# Side-chain swaps in a nanobody against QueE

The target was 7-carboxy-7-deazaguanine synthase, or QueE, a bacterial enzyme of queuosine biosynthesis. The site was a largely helical surface where charged side chains lay alongside a leucine, a tryptophan and an alanine.

Target sequence: MPIEQVDKRVSIVMDIKTPASKESDKNRFENIAFLKPSDQVKFVICDEKDYLWSKAKLDQYDLCTKVDEILFSPSFEEIEPAQLAEWILRDKLKIRMQMQLHKQIWGSVAGK

Starting nanobody: EVQLVESGGGLVQAGGSLRLSCVASGIISEDSAFAWYRQPPGNERDWVATISSSSPYYADSVKGRFTVSRDNAKNTLYLQMNSLEPEDTATYYCWDLFEDIWGQGTLVTVSS

A model of the two together, with the target as the first chain:
């Protein structure tokens, strides 16, 4: 659905499909022009190729200046959360890592 | 359909330099993103460097020694490899991140 048709009072989460999803050709990147700072952009990362692809999309569209929050979420049982965290720290990305695991693990990355 | 062809591999002594080329059959632009990977003998492919619309970025093992660049007018990507070490011995692959297309690889052998 074109995002420009959504009421601007609604905060949205744009889910960008990575190559491993097999749906990356279904992304509507034109919707980026209508994002607000209060919106979020989320990538689910399944492997290293997904990570590099997603990082390249951050650059291509300058997403870090368009929204206050960008989320990388490790795909459950496809990538170790620690591996994704290591890449984010190595590359000094200004993004948040969102855990799909139980809450007792969740706070150690984001709450510090 | 984009095809990628790597060249410039060969035998070089430790401490030496090589420049690899990756020629794309289609037009490349600032909206394109490419990576170099390498596969050491008997091992999995390892990420080396990525170039997109922003500054390129590198794996820690090659940072400061390798430089990735592109010449869009020639549809060519380059990997300048300096201060080569025997551990850099591998088949080097060019990868189009957004089209998910790989080249055939070019072999680099670094002798001590």
């Amino acid at each position: 659905m074109p995002i420009e048709q959504v009421d601007k009072r609604v905060s949205i989460v744009m889910d960008i499909k990575t190559p491993a999803s097999k749906e990356s050709d279904k992304n509507r990147f034109e919707n980026i022009a209508f994002l607000k700072p209060s919106d979020q952009v989320k990538f689910v990362i399944c492997d290293e190729k997904d990570y590099l692809w997603s990082k390249a999309k951050l650059d291509q569209y300058d997403l870090c200046t368009k929204v206050d929050e960008i989320l990388f979420s490790p795909s459950f049982e496809e990538i170790e959360p620690a591996q994704l965290a290591e890449w984010i720290l190595r590359d000094k990305l200004k993004i948040r890592m969102q855990m799909q695991l139980h809450k007792q693990i969740w706070g150690s990355v984001a709450g510090k | 359909e984009v095809q990628l062809v790597e060249s410039g591999g060969g035998l070089v002594q430790a401490g030496g330099s090589l420049r690899l080329s990756c020629v794309a059959s289609g037009i490349i632009s600032e909206d394109s993103a490419f990576a170099w990977y390498r596969q050491p003998p008997g091992n999995e492919r390892d990420w080396v460097a990525t170039i997109s619309s922003s500054s390129p970025y590198y794996a820690d093992s090659v940072k400061g020694r390798f430089t990735v660049s592109r010449d869009n007018a020639k549809n060519t990507l380059y990997l300048q490899m300096n201060s080569l070490e025997p551990e850099d011995t591998a088949t080097y692959y060019c990868w189009d991140l957004f089209e998910d297309i790989w080249g055939q690889g070019t072999l680099v052998t670094v002798s001590s």

All structures and binding effects here were computed rather than measured, and may be mistaken. Residues are numbered sequentially along each chain, not by an antibody scheme.

In the starting model, the nanobody's third complementarity-determining region (CDR3) covered the target from Lys49 to Gln60, while serines in CDR2 hydrogen-bonded to target Asp59. The framework also took part, reaching target Glu48, Leu52 and Arg90. Each round made one or two swaps in the parent, meaning the best nanobody up to that point.

## Round 1: Trp95→Met + Phe98→Met

In CDR3, Trp95 rested against target Lys49 and Leu52, and Phe98 against target Trp53, Ala56, Lys57 and Gln60. After both became methionine, the binder showed a large predicted loss in affinity, and the parent was retained.

The variant could not be placed reliably on the target. Flexible chains may have been poor substitutes for flat rings, but either swap could have been responsible.

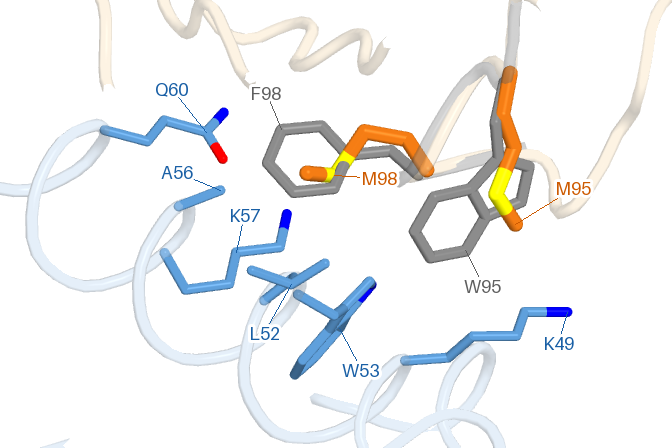
Trp95→Met + Phe98→Met overlaid on the parent's pose near target Lys49, Leu52, Trp53 and Lys57, with old side chains gray, new ones orange and target residues blue. In every panel, a dashed line is a polar contact in that particular model; a bond that most other predictions lack is treated as absent in the text.

## Round 2: Ser54→Arg

Ser54 in CDR2 touched target Asp59 and hydrogen-bonded to it. The arginine variant gave a predicted affinity gain and became the parent.

Arg54 stayed against Asp59 and formed a salt bridge with Asp62, in a target loop. Its length and positive charge probably let it use an acidic group beyond the reach of serine.

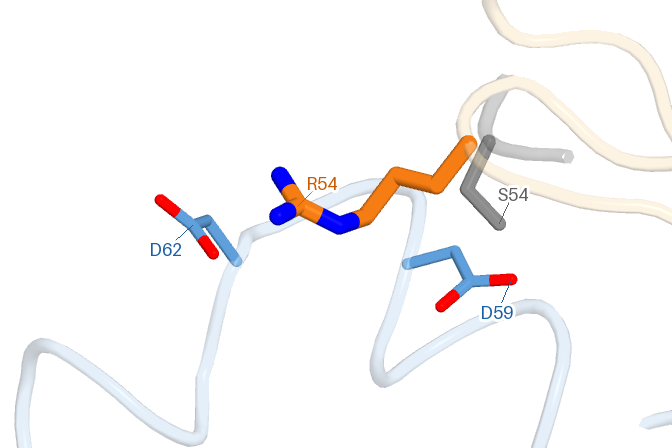
Ser54→Arg beside target Asp59 and Asp62.

## Round 3: Tyr57→Leu + Phe98→Ile

Tyr57 in CDR2 lay against target Lys55 and Asp91, while Phe98 occupied the patch beside target Trp53. For the binder carrying leucine and isoleucine in their places, modelled association was strongly disfavored relative to the parent, and both swaps were dropped.

No dependable complex emerged. Phe98 had now been replaced in two poor variants, which cast suspicion on the loss of its ring without isolating it.

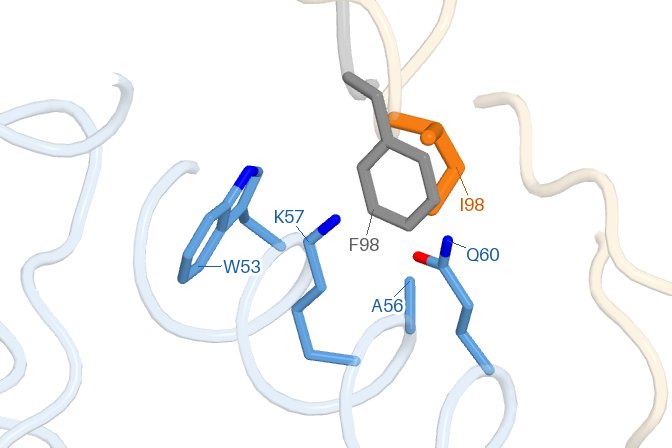
Phe98→Ile among target Trp53, Ala56, Lys57 and Gln60.

## Round 4: Ser52→Lys

Ser52 in CDR2 sat against target Ala56 and hydrogen-bonded to target Asp59. What lysine did here was sharply reduce predicted binding, so serine stayed.

The binding geometry became uncertain. Although lysine can pair with aspartate, this position lay close to the helix and probably lacked room for a long side chain.

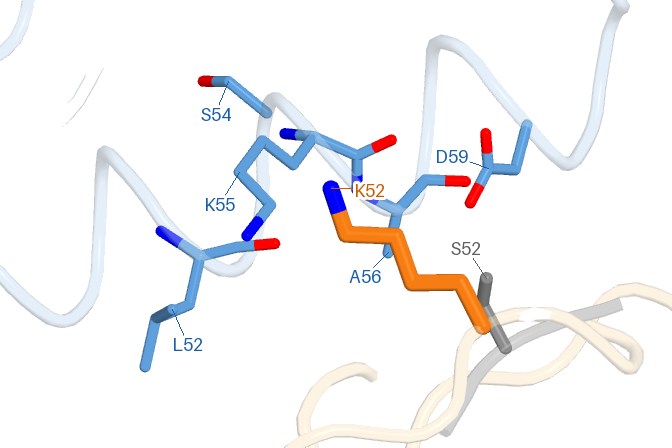
Ser52→Lys overlaid on the parent's pose near target Leu52, Lys55, Ala56 and Asp59.

## Round 5: Leu97→Phe

Leu97 in CDR3 made a nonpolar contact with target Leu52. Predicted binding deteriorated greatly after the swap to phenylalanine, and the parent was kept.

The model gave no trustworthy contacts for the new ring. Since both residues are hydrophobic, the likely difficulty was fitting a larger, rigid group against the helix.

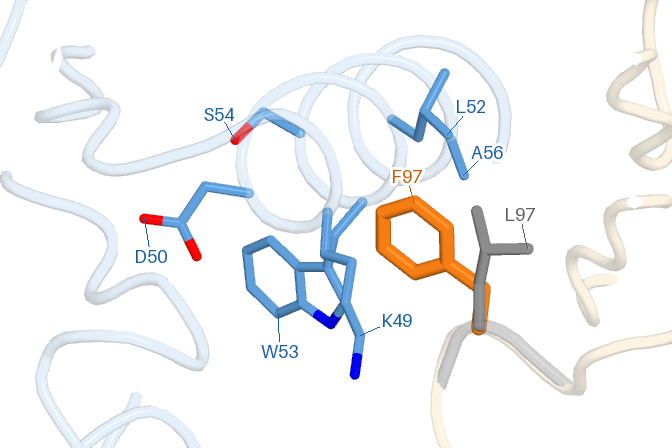
Leu97→Phe overlaid on the parent's pose near target Lys49, Leu52, Trp53 and Ala56.

## Round 6: Ser52→Ala + Arg54→Ile

Ser52 supplied a hydrogen bond to target Asp59, and Arg54 the salt bridge to target Asp62. Introduced into the parent, alanine and isoleucine produced a large loss in computed binding and were discarded.

The variant had no well-defined position on the target. Neither new side chain could hydrogen-bond to a carboxylate, which plausibly left the acidic patch short of partners, though their separate effects were unknown.

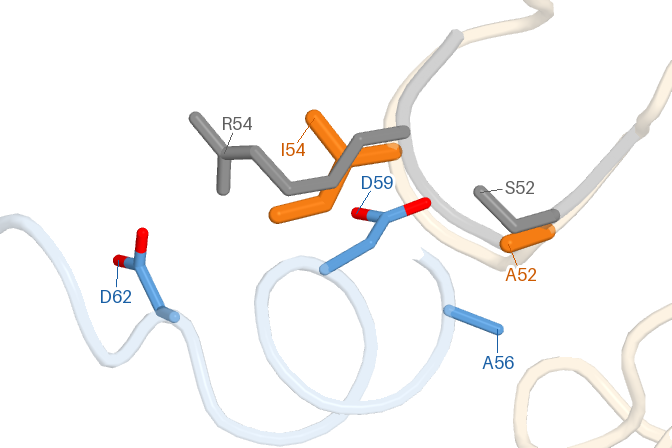
Ser52→Ala + Arg54→Ile beside target Ala56, Asp59 and Asp62.

## Round 7: Trp95→Glu

In the current parent, Trp95 leaned on target Lys49. After the swap to glutamate, the binder showed parity in predicted affinity, and tryptophan was retained.

Glu95 formed a salt bridge with Lys49. Elsewhere, binder Leu97 reached the same lysine and binder Tyr57 gained a hydrogen bond to target Asp59, but framework Tyr37 lost its hold on target Glu48 and Leu52. The gains and losses apparently cancelled, a reminder that a new salt bridge has to be weighed against changes across the interface.

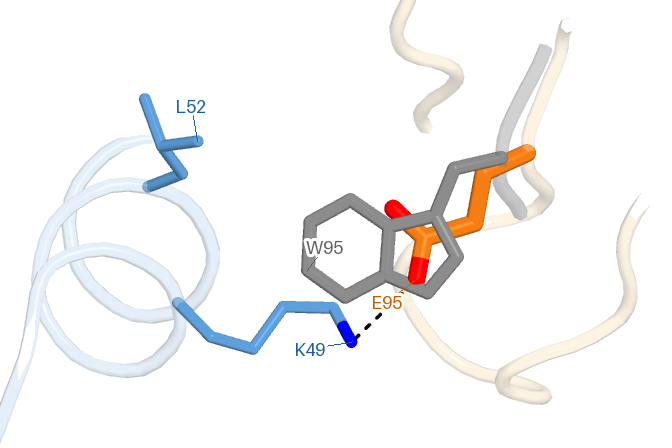
Trp95→Glu beside target Lys49 and Leu52.

## Round 8: Leu97→Ile

Leu97, which touched target Leu52, was exchanged for its isomer. The variant gave a large predicted affinity gain and became the parent.

Ile97 kept the Leu52 contact and also met target Trp53. Isoleucine branches at the β-carbon, nearer the backbone than leucine does, and that shape probably suited this nonpolar patch better than either leucine or the bulkier phenylalanine.

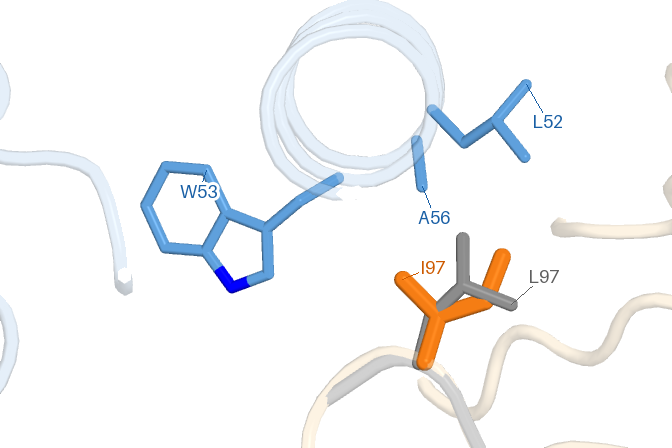
Leu97→Ile against target Leu52, Trp53 and Ala56.

## Round 9: Ser53→Ala + Ile97→Val

Ser53 in CDR2 only grazed target Asp59 and Gln60, whereas Ile97 lay against target Leu52 and Trp53. For the binder carrying alanine and valine, modelled association was on par with the parent, which stayed in place.

Val97 kept contact with Trp53 but not Leu52. Binder Ala53 and Arg54 gained backbone hydrogen bonds with target Asp59, and binder Ser52 settled against it. Valine's β-branch may have preserved the useful shape, or the CDR2 contacts may have offset a loss.

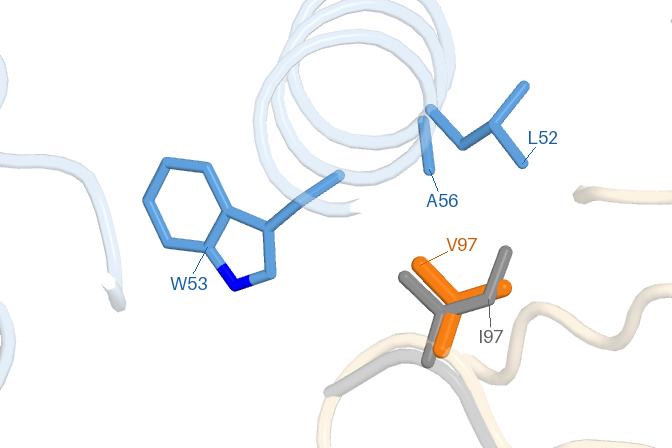
Ile97→Val near target Leu52, Trp53 and Ala56.

## Round 10: Tyr57→Asn

The ring of Tyr57 now spanned target Lys55, Asp91 and Leu93. In essence, asparagine left predicted binding as it was, and the swap was not adopted.

Asn57 traded those contacts for a hydrogen bond to Lys55. A small polar group apparently served about as well here as an aromatic surface.

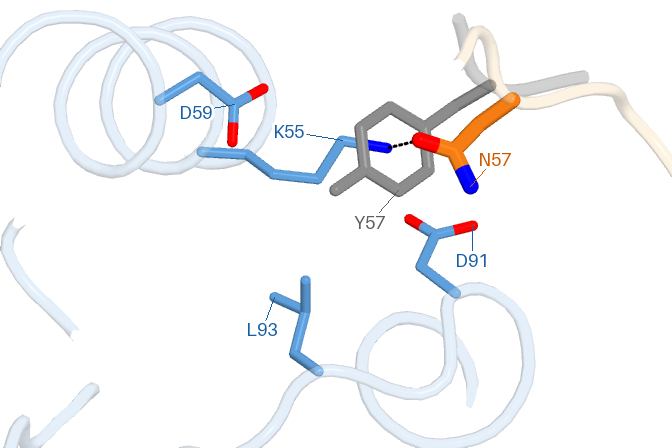
Tyr57→Asn near target Lys55, Asp59, Asp91 and Leu93.

## Round 11: Pro56→Ile + Tyr57→Thr

Pro56 in CDR2 had no lasting contact with the target, while Tyr57 lay across target Lys55, Asp91 and Leu93. Predicted binding improved after the double swap, and both changes passed into the new parent.

Thr57 hydrogen-bonded to Lys55 and touched Asp91, while Ile56 found no steady partner. Binder Ser55 gained a hydrogen bond to target Asp59 and binder Ser52 pressed against it, although framework Asp60 lost contact with target Arg90. Removing proline's backbone constraint may have let the loop settle better, but this round alone could not divide the credit.

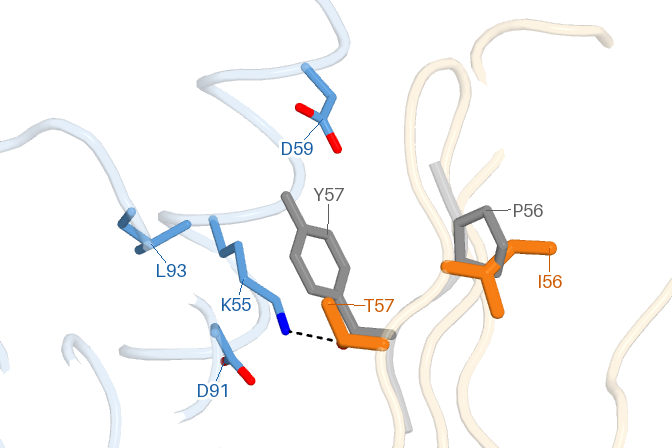
Pro56→Ile + Tyr57→Thr near target Lys55, Asp59, Asp91 and Leu93.

## Round 12: Thr57→Ser

Thr57 hydrogen-bonded to target Lys55 and touched target Asp91. Introduced into the parent, serine produced no net change in computed binding, so threonine remained.

Ser57 kept the hydrogen bond but lost the Asp91 contact, and binder Ser53 gained a hydrogen bond to the backbone of target Gln60. Threonine's methyl group therefore seemed dispensable.

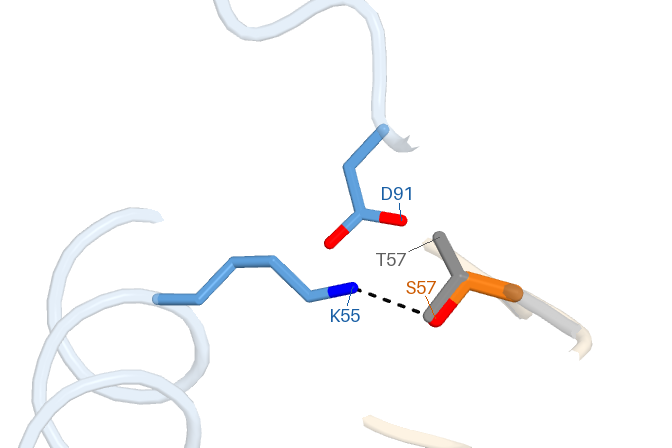
Thr57→Ser beside target Lys55 and Asp91.

## Round 13: Phe98→Glu

Phe98 nestled among target Trp53, Ala56, Lys57 and Gln60. After the swap to glutamate, the binder showed a large predicted loss in affinity, and phenylalanine was kept.

Glu98 did find partners, with a hydrogen bond to Trp53 and a salt bridge to Lys57, and binder Trp102 gained a contact with target Lys49. These probably could not repay the lost ring packing and the cost of stripping water from a carboxylate. As a single swap, this tied the loss directly to position 98.

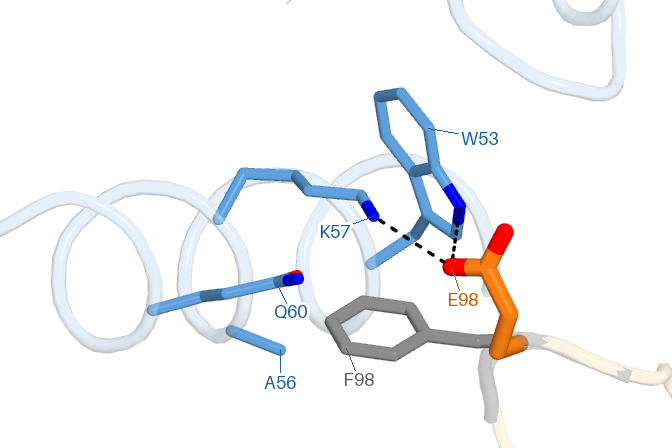
Phe98→Glu among target Trp53, Ala56, Lys57 and Gln60.

## Round 14: Phe98→Pro + Asp100→Glu

Phe98 covered the patch beside target Trp53, and Asp100, also in CDR3, formed a salt bridge with target Lys49. The double variant gave a large predicted affinity loss and was set aside.

No convincing bound arrangement was found. Proline removed the aromatic ring and constrained the backbone, making it the likelier cause, although the longer acid at position 100 was not tested alone.

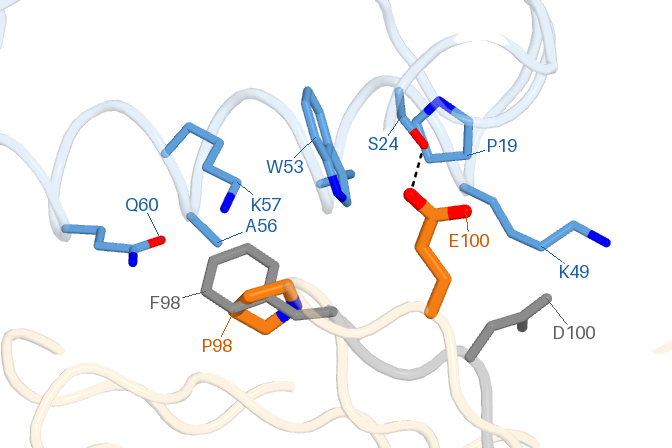
Phe98→Pro + Asp100→Glu near target Lys49, Trp53, Ala56, Lys57 and Gln60.

## Round 15: Ala33→Ile + Thr57→Asn

Ala33 in CDR1 just brushed target Ala56, and Thr57 engaged target Lys55 and Asp91. For the binder carrying both swaps, modelled association was strongly disfavored, and the parent stood.

The new contacts could not be assigned. Because asparagine at position 57 had been tolerated in an earlier parent, crowding by Ile33 was the more plausible explanation. A residue that makes little contact may still have little room to grow.

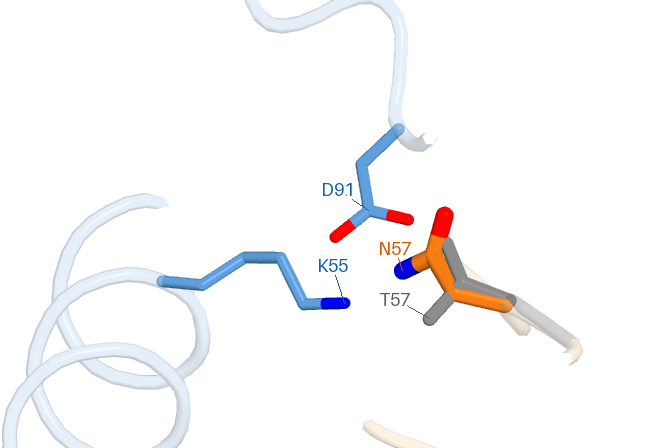
Thr57→Asn overlaid on the parent's pose beside target Lys55 and Asp91.

## Round 16: Arg54→Trp + Ser55→Thr

Arg54 paired with target Asp62 and hydrogen-bonded to the backbone of target Asp59, a residue that Ser55 also bonded to. What these swaps did was greatly reduce predicted binding, and neither was carried forward.

The complex was too uncertain to inspect. Tryptophan could not supply arginine's charge, and threonine, despite keeping a hydroxyl, may have crowded the loop.

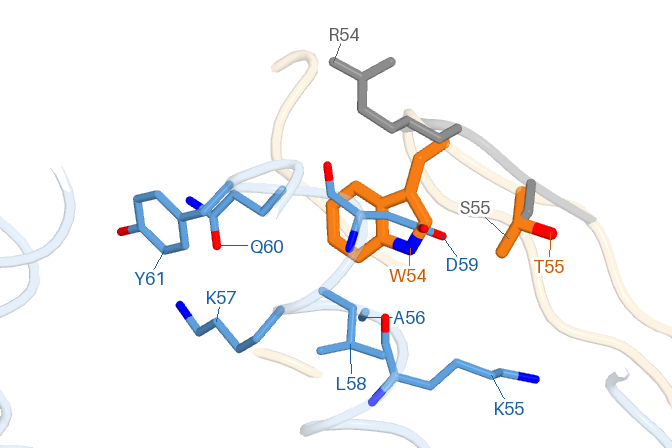
Arg54→Trp + Ser55→Thr overlaid on the parent's pose along target residues Lys55 to Tyr61.

## Round 17: Thr57→Tyr

Thr57, in contact with target Lys55 and Asp91, was returned to the original tyrosine. Predicted binding remained comparable, and the parent kept threonine.

Tyr57 again spanned target Lys55, Asp91 and Leu93, and binder Ser55 gained a backbone hydrogen bond with target Asp59. Since undoing this half of round 11 made little difference, that gain probably owed more to Pro56→Ile, perhaps through the shape of the loop.

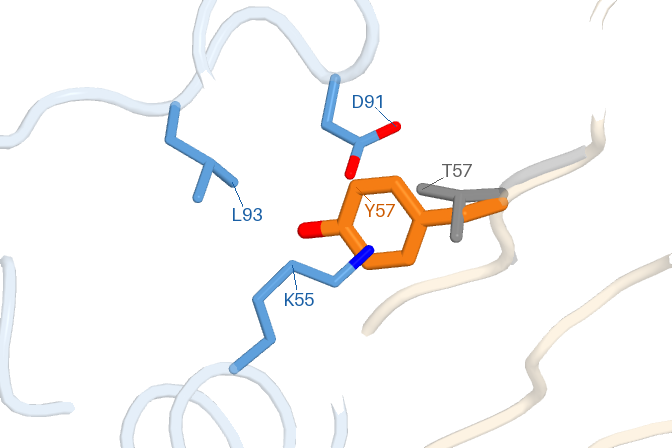
Thr57→Tyr beside target Lys55, Asp91 and Leu93.

## Ser54→Arg + Pro56→Ile + Tyr57→Thr + Leu97→Ile

The best design was the one made in round 11. Its predicted binding was far better than that of the starting nanobody, and its interface was modelled with confidence.

Final nanobody: EVQLVESGGGLVQAGGSLRLSCVASGIISEDSAFAWYRQPPGNERDWVATISSRSITYADSVKGRFTVSRDNAKNTLYLQMNSLEPEDTATYYCWDIFEDIWGQGTLVTVSS

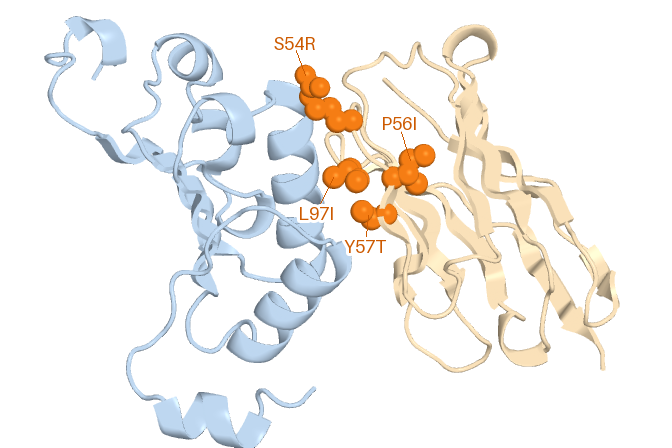
The whole final complex, with the target pale blue, the binder pale orange and the side chains that differ from the start as orange spheres.

## What QueE asked of a binder

Over target Leu52, Trp53 and Ala56, the predictions favored closely fitted nonpolar side chains, with phenylalanine at binder position 98 and a β-branched residue such as isoleucine at 97. Framework Tyr37 and Trp47 added contacts to target Leu52, and binder Asp100 paired with target Lys49, though none of these was probed alone.

At target Asp59 and Asp62, they favored hydrogen-bond donors and a well-placed positive charge, supplied by serines at binder positions 52 and 55 and arginine at 54. Isoleucine appeared preferable to proline at 56. Position 57 was permissive, accepting tyrosine, asparagine, threonine or serine, and 95 accepted tryptophan or glutamate.

The predictions argued against a long side chain at binder position 52, a bulky ring at 97 and an acid at 98, even one that made a salt bridge. Less certainly, because the swaps came in pairs, they also disfavored other nonaromatic residues at 98, extra bulk at 33 and nonpolar replacements at 52 and 54.